A lone tryptophan lies at one edge of a helical surface on the RNA polymerase sigma-70 factor from Chitinophagaceae. Together with a tyrosine, a methionine and several phenylalanines, it forms a hydrophobic patch bordered by charged residues, which is the site for a 63-residue minibinder.

Target sequence: MPNKKPHKSIKDLQRQIAVYEDETAYKELFFILFNSLTRFATGIVQSKEVAEEIVSDVFMGIWTDRAKLNAIDDLQLYIFIAVKNNSIRKAKQLHKRTTISIDEIDVNMESIYQNPEQRLISAESVSRIETAINHLPQRARLIFKLAKEDNMRYKDIATLLNISVKTVDNQLAIALKKITTALGAPFRKKS

Starting binder sequence: SSPHAPVAKILMLFMPMSSKSLGVPEEKLKEVERRANEIIDNGGGKTVLEVWEEIEAVVKEAA

A model of the two together, with the target as the first chain:
């Protein structure tokens, strides 16, 4: 399937925003990351409306401080960290809590596996994958979404969540095993 | 009140950016702004991208 228009890499967009104050690059960066960041923040604050405001505020700050963006080594990771920190702060206020564990971040995986246009997998197989994902511990599900949906490097997931790369590996292995086991069950019905 | 109130400020930042880029006449900017706010306020059931695409269409029409 042909690409309608290749998207610039986040590194390219970062340079265009910082060096040339490129407003088109800034808008593109926002729409590339908005859904992923909002889903992530929603998992922390448990309100889509609050999450959207947090993401919007972070992006307002990116534009305000755009001249300094080139000093940031990994902009995607930086933005995820900023959203995480603001989401945790807000959630503590809303829920009157002093701590929030990554085990409590409840992200939604449904958007990946319910798209009919990408259906190379039967409806039964999609249902089994969703069930397997819903039975994952929330930590494993969060790490799986960051790796799979957001294409985040294991090292960056470890940094974002303040855990070891070994923990990231272990949690992804747990998720993959459960998904693989769920998909393996349909083969008993083939003739 | 508005289902898109949380994102209104970022969308209203994008609107003048696009207006400048597309050469919208100065005298039309207030009407574009008014229509953009109306689209945001009436965007129930739409995604943020869909709301933005409607605003962008208004900007292009005014250009």
């Amino acid at each position: 399937m042909p690409n309608k228009k290749p998207h610039k890499s986040i590194k390219d967009l970062q340079r265009q925003i910082a060096v040339y104050e490129d407003e088109t690059a800034y808008k593109e960066l926002f729409f590339i990351l908005f859904n992923s960041l909002t889903r992530f923040a929603t998992g922390i604050v448990q309100s889509k409306e609050v999450a959207e405001e947090i993401v919007s505020d972070v992006f307002m700050g990116i534009w305000t401080d755009r001249a300094k963006l080139n000093a940031i080594d990994d902009l995607q990771l930086y933005i995820f960290i900023a959203v995480k920190n603001n989401s945790i702060r807000k959630a503590k206020q809303l829920h009157k809590r002093t701590t929030i564990s990554i085990d409590e971040i409840d992200v939604n995986m449904e958007s990946i596996y319910q798209n009919p246009e990408q259906r190379l997998i039967s409806a039964e197989s999609v249902s089994r994958i969703e069930t397997a994902i819903n039975h994952l511990p929330q930590r494993a599900r969060l790490i799986f979404k960051l790796a799979k949906e957001d294409n985040m490097r294991y090292k960056d997931i470890a940094t974002l969540l303040n855990i070891s790369v070994k923990t990231v590996d272990n949690q992804l292995a747990i998720a993959l095993k459960k998904i693989t086991t769920a998909l393996g069950a349909p083969f008993r019905k083939k003739s | 009140s508005s289902p898109h109130a949380p994102v209104a400020k970022i969308l209203m930042l994008f609107m003048p950016m696009s207006s400048k880029s597309l050469g919208v006449p100065e005298e039309k900017l207030k009407e574009v702004e008014r229509r953009a706010n109306e689209i945001i306020d009436n965007g129930g059931g739409k995604t943020v991208l869909e709301v933005w695409e409607e605003i962008e269409a208004v900007v292009k029409e005014a250009a």

All structures and binding changes are computational predictions, not laboratory measurements. Every substitution is in the binder, and each mutant is built on and compared with the running best, initially the starting design.

## Mutant 1: P6S and K9N

The predicted binding change for P6S with K9N is a large decrease. In the starting binder, loop residue P6 rests against target E49, E52 and E53, and K9 in helix 1 forms a salt bridge with target D57. The mutant cannot be placed reliably on the target. A more flexible loop or the lost charge pair could be responsible.

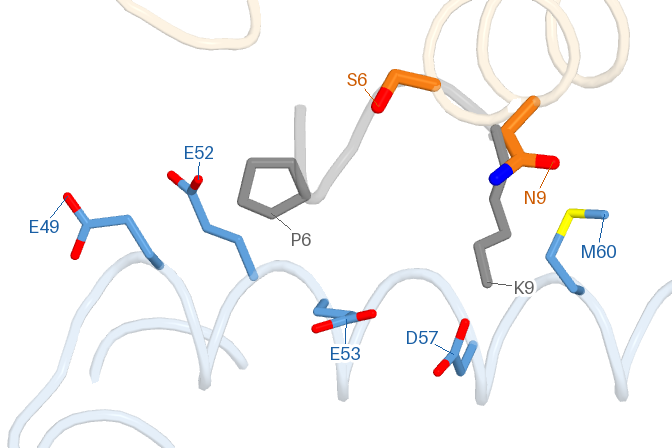
P6S and K9N overlaid on the earlier pose near target E49, E52, E53 and D57, with old side chains gray, new ones orange and target residues blue. The close-ups each come from a single predicted structure, whose polar contacts are dashed; the text goes by what most predictions agree on, which may be fewer bonds.

## Mutant 2: S1N and L49R

With S1N and L49R, the binder is predicted to bind more tightly. Position 1 makes no stable contact before or after. In helix 3, R49 lies against target F31 as leucine does, plausibly through its long aliphatic stem, and binder I10 gains contact with target F59. Neither substitution can be credited alone, and both enter the running best.

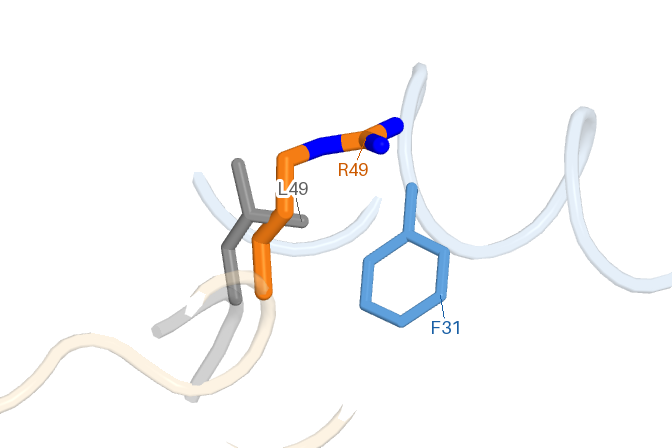
L49R beside target F31.

## Mutant 3: S18D and L29Q

Introduced together, S18D and L29Q are a major setback for predicted binding. Binder S18 in helix 1 hydrogen-bonds to target K27, whereas L29 in helix 2 has no lasting target contact. Aspartate might be expected to pair with lysine, yet no dependable complex emerges, and the contacts do not explain why.

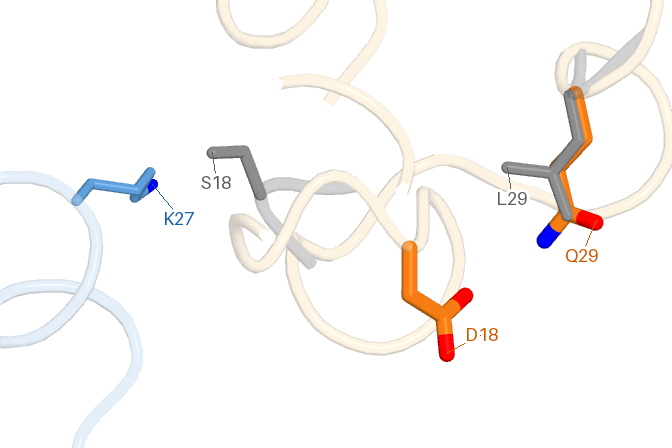
S18D and L29Q overlaid on the earlier pose, with target K27.

## Mutant 4: I10K and V48F

Predicted binding after I10K and V48F is far worse than that of the running best. Binder I10 in helix 1 nestles among target Y26, F30, S56, F59 and M60, while V48 in helix 3 meets target F34. The mutant's placement is uncertain. Burying a charge at position 10 is probably costly, and phenylalanine may crowd position 48.

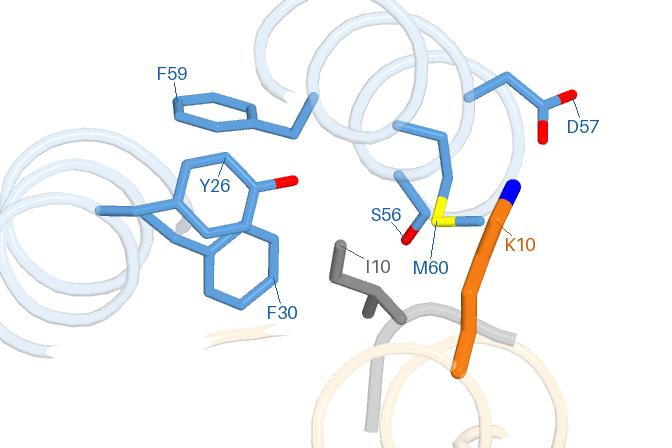
I10K overlaid on the earlier pose among target Y26, F30, S56, F59 and M60.

## Mutant 5: V7S and M17L

For V7S with M17L, the computed change in binding is a steep fall. The binder's loop residue V7 touches target F34, and M17 in helix 1 spans target E23, Y26 and W63. No trustworthy arrangement is found for the mutant. Serine may give up a useful nonpolar contact, or leucine may fit poorly in place of flexible methionine.

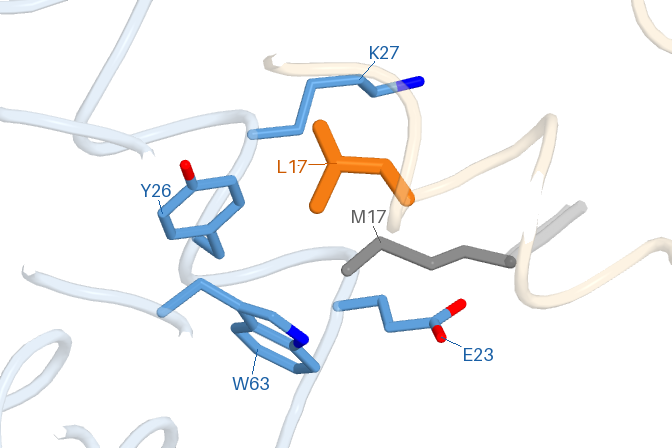
M17L near target E23, Y26, K27 and W63.

## Mutant 6: M17K and S18Q

Carrying M17K and S18Q, the binder is expected to hold the target much more loosely, and its position is unresolved. Lysine would put a charge where methionine covers target Y26 and W63, near the positive target K27. Glutamine may also be too long to reproduce serine's hydrogen bond to that residue.

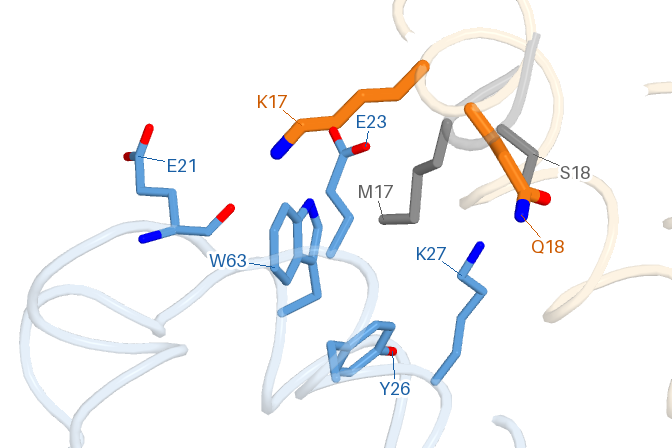
M17K and S18Q overlaid on the earlier pose near target E23, Y26, K27 and W63.

## Mutant 7: M15R and R49Q

In this binder, M15R and R49Q are a severe setback for modelled binding. M15 in helix 1 has no persistent target contact, while R49 leans on target F31. The mutant lacks a reliable pose. Shortening and neutralizing the interface residue is the more direct explanation, although an indirect effect of M15R remains possible.

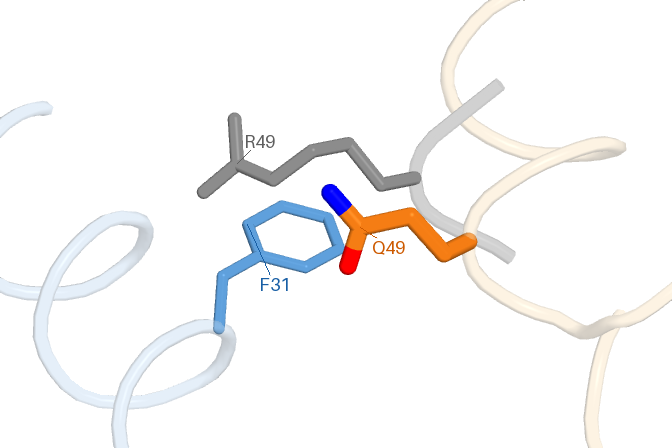
R49Q beside target F31.

## Mutant 8: P6K and V48Y

After P6K and V48Y, computed binding falls far below that of the running best. Lysine could in principle complement target E49, E52 and E53, the acidic neighbors of binder P6, but no convincing complex forms. The loop may need proline's rigidity, or tyrosine may be too bulky against target F34, as suspected for phenylalanine in mutant 4.

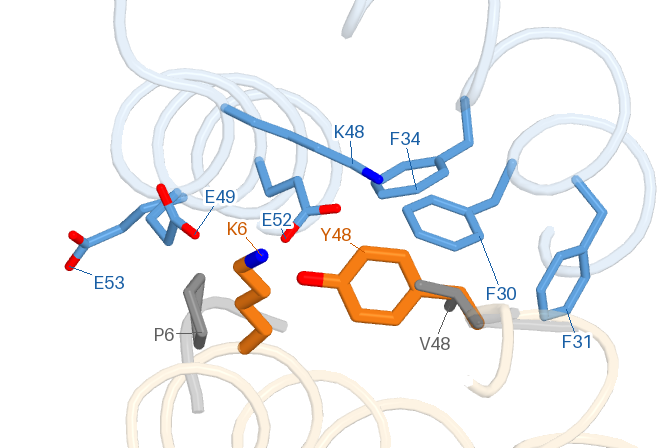
P6K and V48Y overlaid on the earlier pose near target F31, F34, E49, E52 and E53.

## Mutant 9: P3S and R49Q

The predicted effect of P3S with R49Q is a decrease in binding. Loop position 3 only grazes target E52 as either proline or serine, and Q49 keeps arginine's contact with target F31. These unchanged contacts leave the loss unexplained.

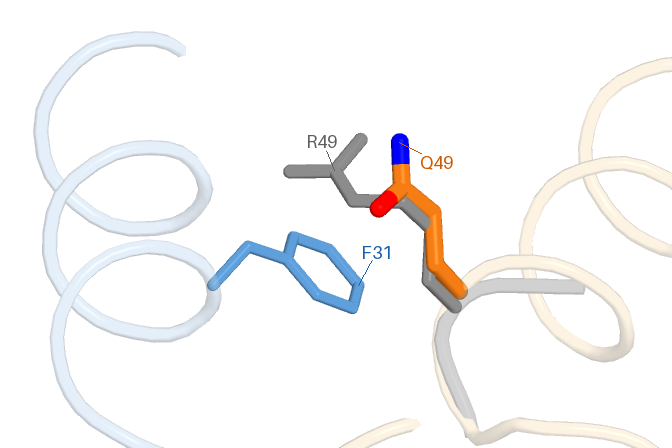
R49Q next to target F31.

## Mutant 10: A8R and M17I

With A8R and M17I, the binder is predicted to bind much more tightly. Position 8 in helix 1 stays out of steady contact, and I17 merely brushes target E23, giving up methionine's packing with target Y26 and W63. Binder F14 shifts from target K27, F30 and F31 to E23 and W63, while binder V48 gains target F31. This repacking may underlie the gain, but the two substitutions cannot be separated. Both are carried forward.

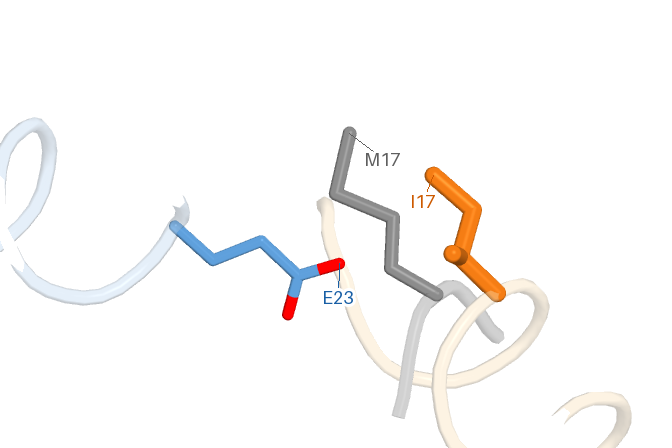
M17I near target E23, with the old binder overlaid on the new pose.

## Mutant 11: R49L and W52Y

Introduced into the new running best, R49L and W52Y are a large predicted setback for binding. Before the change, binder W52 in helix 3 covers target Y26, K27, F30 and F31, and R49 touches target F31 near the like charge of K27. The mutant has no well-defined placement. Tyrosine's smaller ring may cover the patch less fully, and leucine reverses a substitution from mutant 2.

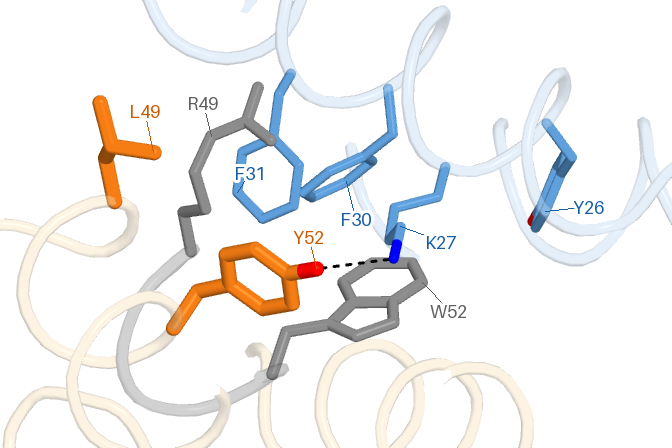
W52Y and R49L near target Y26, K27, F30 and F31.

## Mutant 12: V7Y and L13V

Modelled binding after V7Y and L13V is far weaker than that of the running best. Y7 retains contact with target F34 and E52 and adds a hydrogen bond to the latter. In helix 1, however, L13 reaches target Y26, M60 and W63, whereas V13 reaches only M60. The lost aromatic packing may outweigh the gains, which also include a salt bridge from binder R49 to target E28.

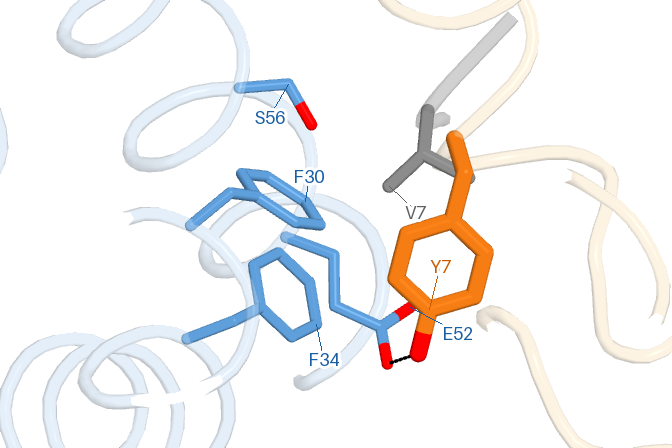
V7Y near target F30, F34, E52 and S56.

## Mutant 13: R49Q

For R49Q alone, the predicted binding change is a large decrease. Glutamine keeps the contact with target F31 and removes a like charge near target K27, which might seem helpful. However, binder W52 loses target Y26, and binder E53 loses its packing against target K27. This single substitution shows that arginine is favored over glutamine here, perhaps because it helps position helix 3.

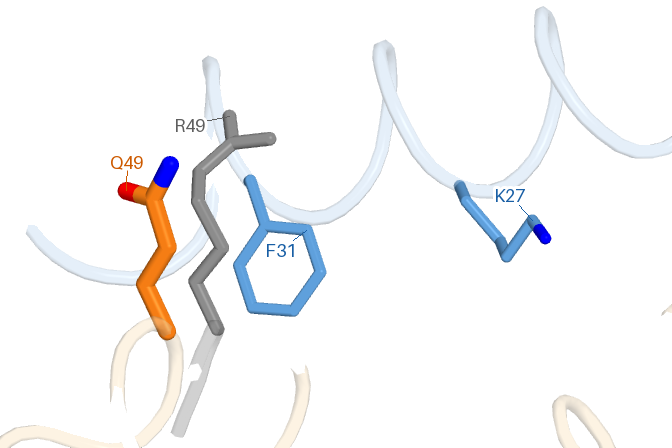
R49Q with target K27 and F31.

## Mutant 14: S18D and R49Q

Bearing S18D and R49Q, the binder is expected to bind far more loosely. In the running best, S18 only skims target E23 and R49 rests on target F31, while the mutant's contacts cannot be assigned with confidence. Because R49Q alone produces a large loss, little can be inferred about aspartate.

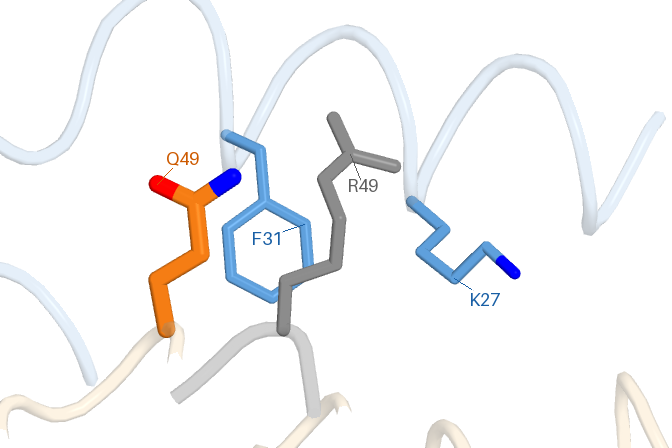
R49Q near target K27 and F31.

## Mutant 15: P6M and I10N

Together, P6M and I10N are a substantial setback for computed binding. M6 keeps target E49 and E53 but loses E52. N10 hydrogen-bonds to target Y26 and S56 and still touches F30 and M60, but lacks isoleucine's contact with F59. Binder E53 also loses its salt bridge to target K27. The new hydrogen bonds may not repay the cost of removing an amide from water.

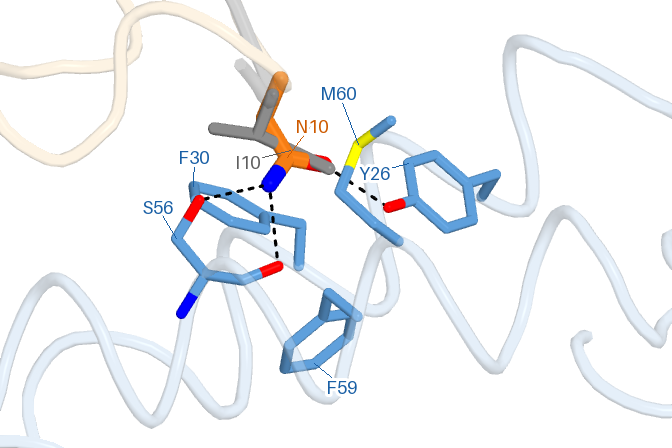
I10N among target Y26, F30, S56, F59 and M60.

## Mutant 16: P16E

Predicted binding after P16E is better than that of the running best. Neither residue makes a stable target contact, but binder F14 returns to target K27, F30 and F31, leaving E23 and W63, and binder I10 loses target Y26. Proline interrupts helical hydrogen bonding, so its removal may let helix 1 settle more favorably on the site. P16E joins the running best.

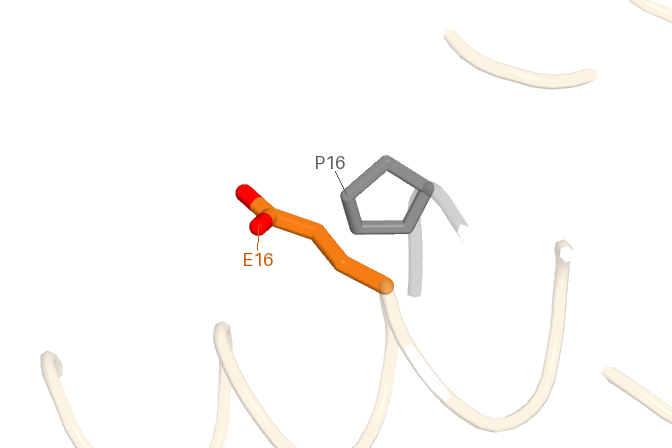
P16E, with no target residue near enough to be drawn.

## Mutant 17: S18N and W52Q

The computed binding change for S18N with W52Q is a decrease. Binder S18 now hydrogen-bonds to target E23 and K27, whereas N18 keeps only a backbone bond to E23. Q52 retains target F31 but lacks tryptophan's packing against K27. The links from binder S21 to target E23 and binder R49 to target E28 also disappear. A new salt bridge from binder E56 to target K27 apparently does not compensate.

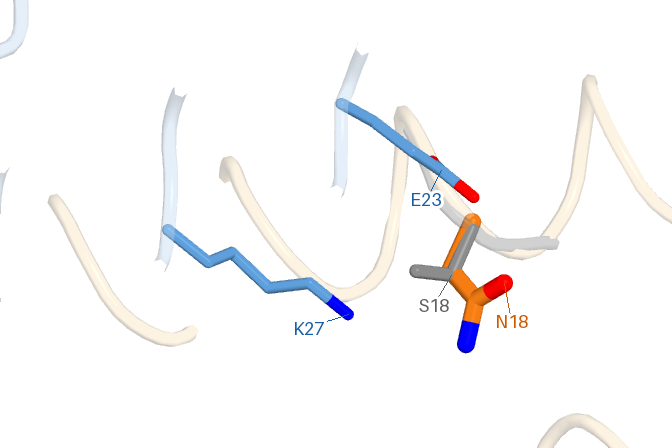
S18N beside target E23 and K27.

## Mutant 18: I10E and I17V

With I10E and I17V, the binder is predicted to bind more loosely. E10 hydrogen-bonds to target Y26 and touches F30, but gives up isoleucine's contacts with target S56, F59 and M60. I17 spans target E23, Y26 and W63 in the running best, whereas the shorter V17 reaches only W63. Both a charge in the hydrophobic patch and thinner packing could contribute.

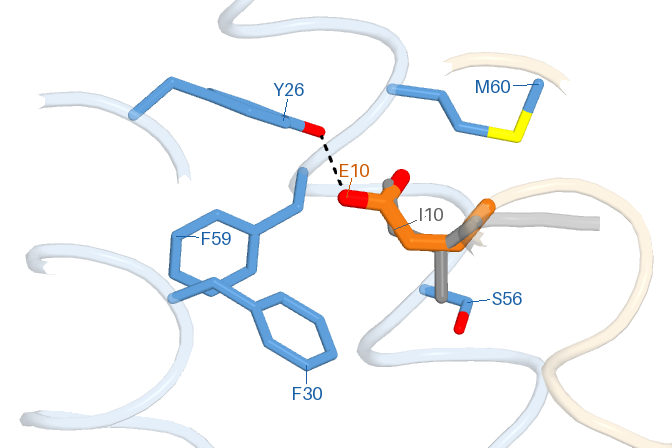
I10E among target Y26, F30, S56, F59 and M60.

## Final design

The overall best is mutant 16, which carries S1N, A8R, P16E, M17I and L49R. Its interface is modelled with confidence, and its predicted binding is far better than that of the starting design.

Final binder sequence: NSPHAPVRKILMLFMEISSKSLGVPEEKLKEVERRANEIIDNGGGKTVREVWEEIEAVVKEAA

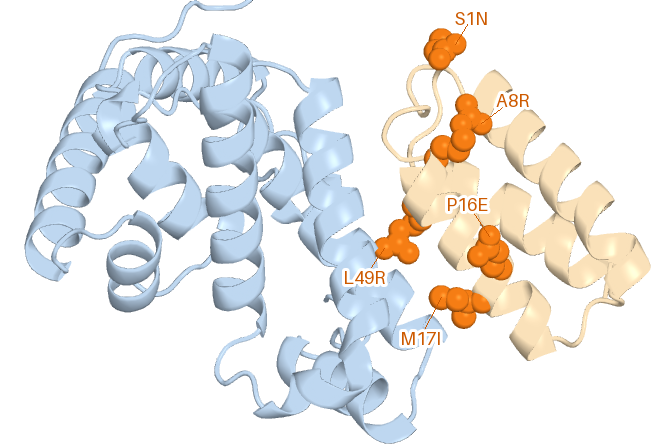
The final complex, with the target pale blue, the binder pale orange and side chains that differ from the start as orange spheres.

## What the target favors

The predictions favor a hydrophobic face on binder helix 1: I10 against target F30, F59 and M60, L13 and I17 against target Y26 and W63, and F14 across target Y26, F30 and F31. Helix 3 completes the cover with a compact V48, a broad aromatic W52 and R49, which rests on target F31 and pairs with E28. At the rim, the small binder S18 hydrogen-bonds to target E23 and K27, binder K9 pairs with target D57, and binder P6 and V7 meet target E49 and F34, respectively.

Only the preferences for arginine over glutamine at position 49 and glutamate over proline at position 16 rest on single substitutions. The others are inferred from paired changes or, for F14, from contacts alone. Within those limits, the predictions argue against polar or charged residues at position 10, smaller side chains at 13, 17 and 52, aromatic rings at 48, larger replacements for S18, and proline at 16 within helix 1.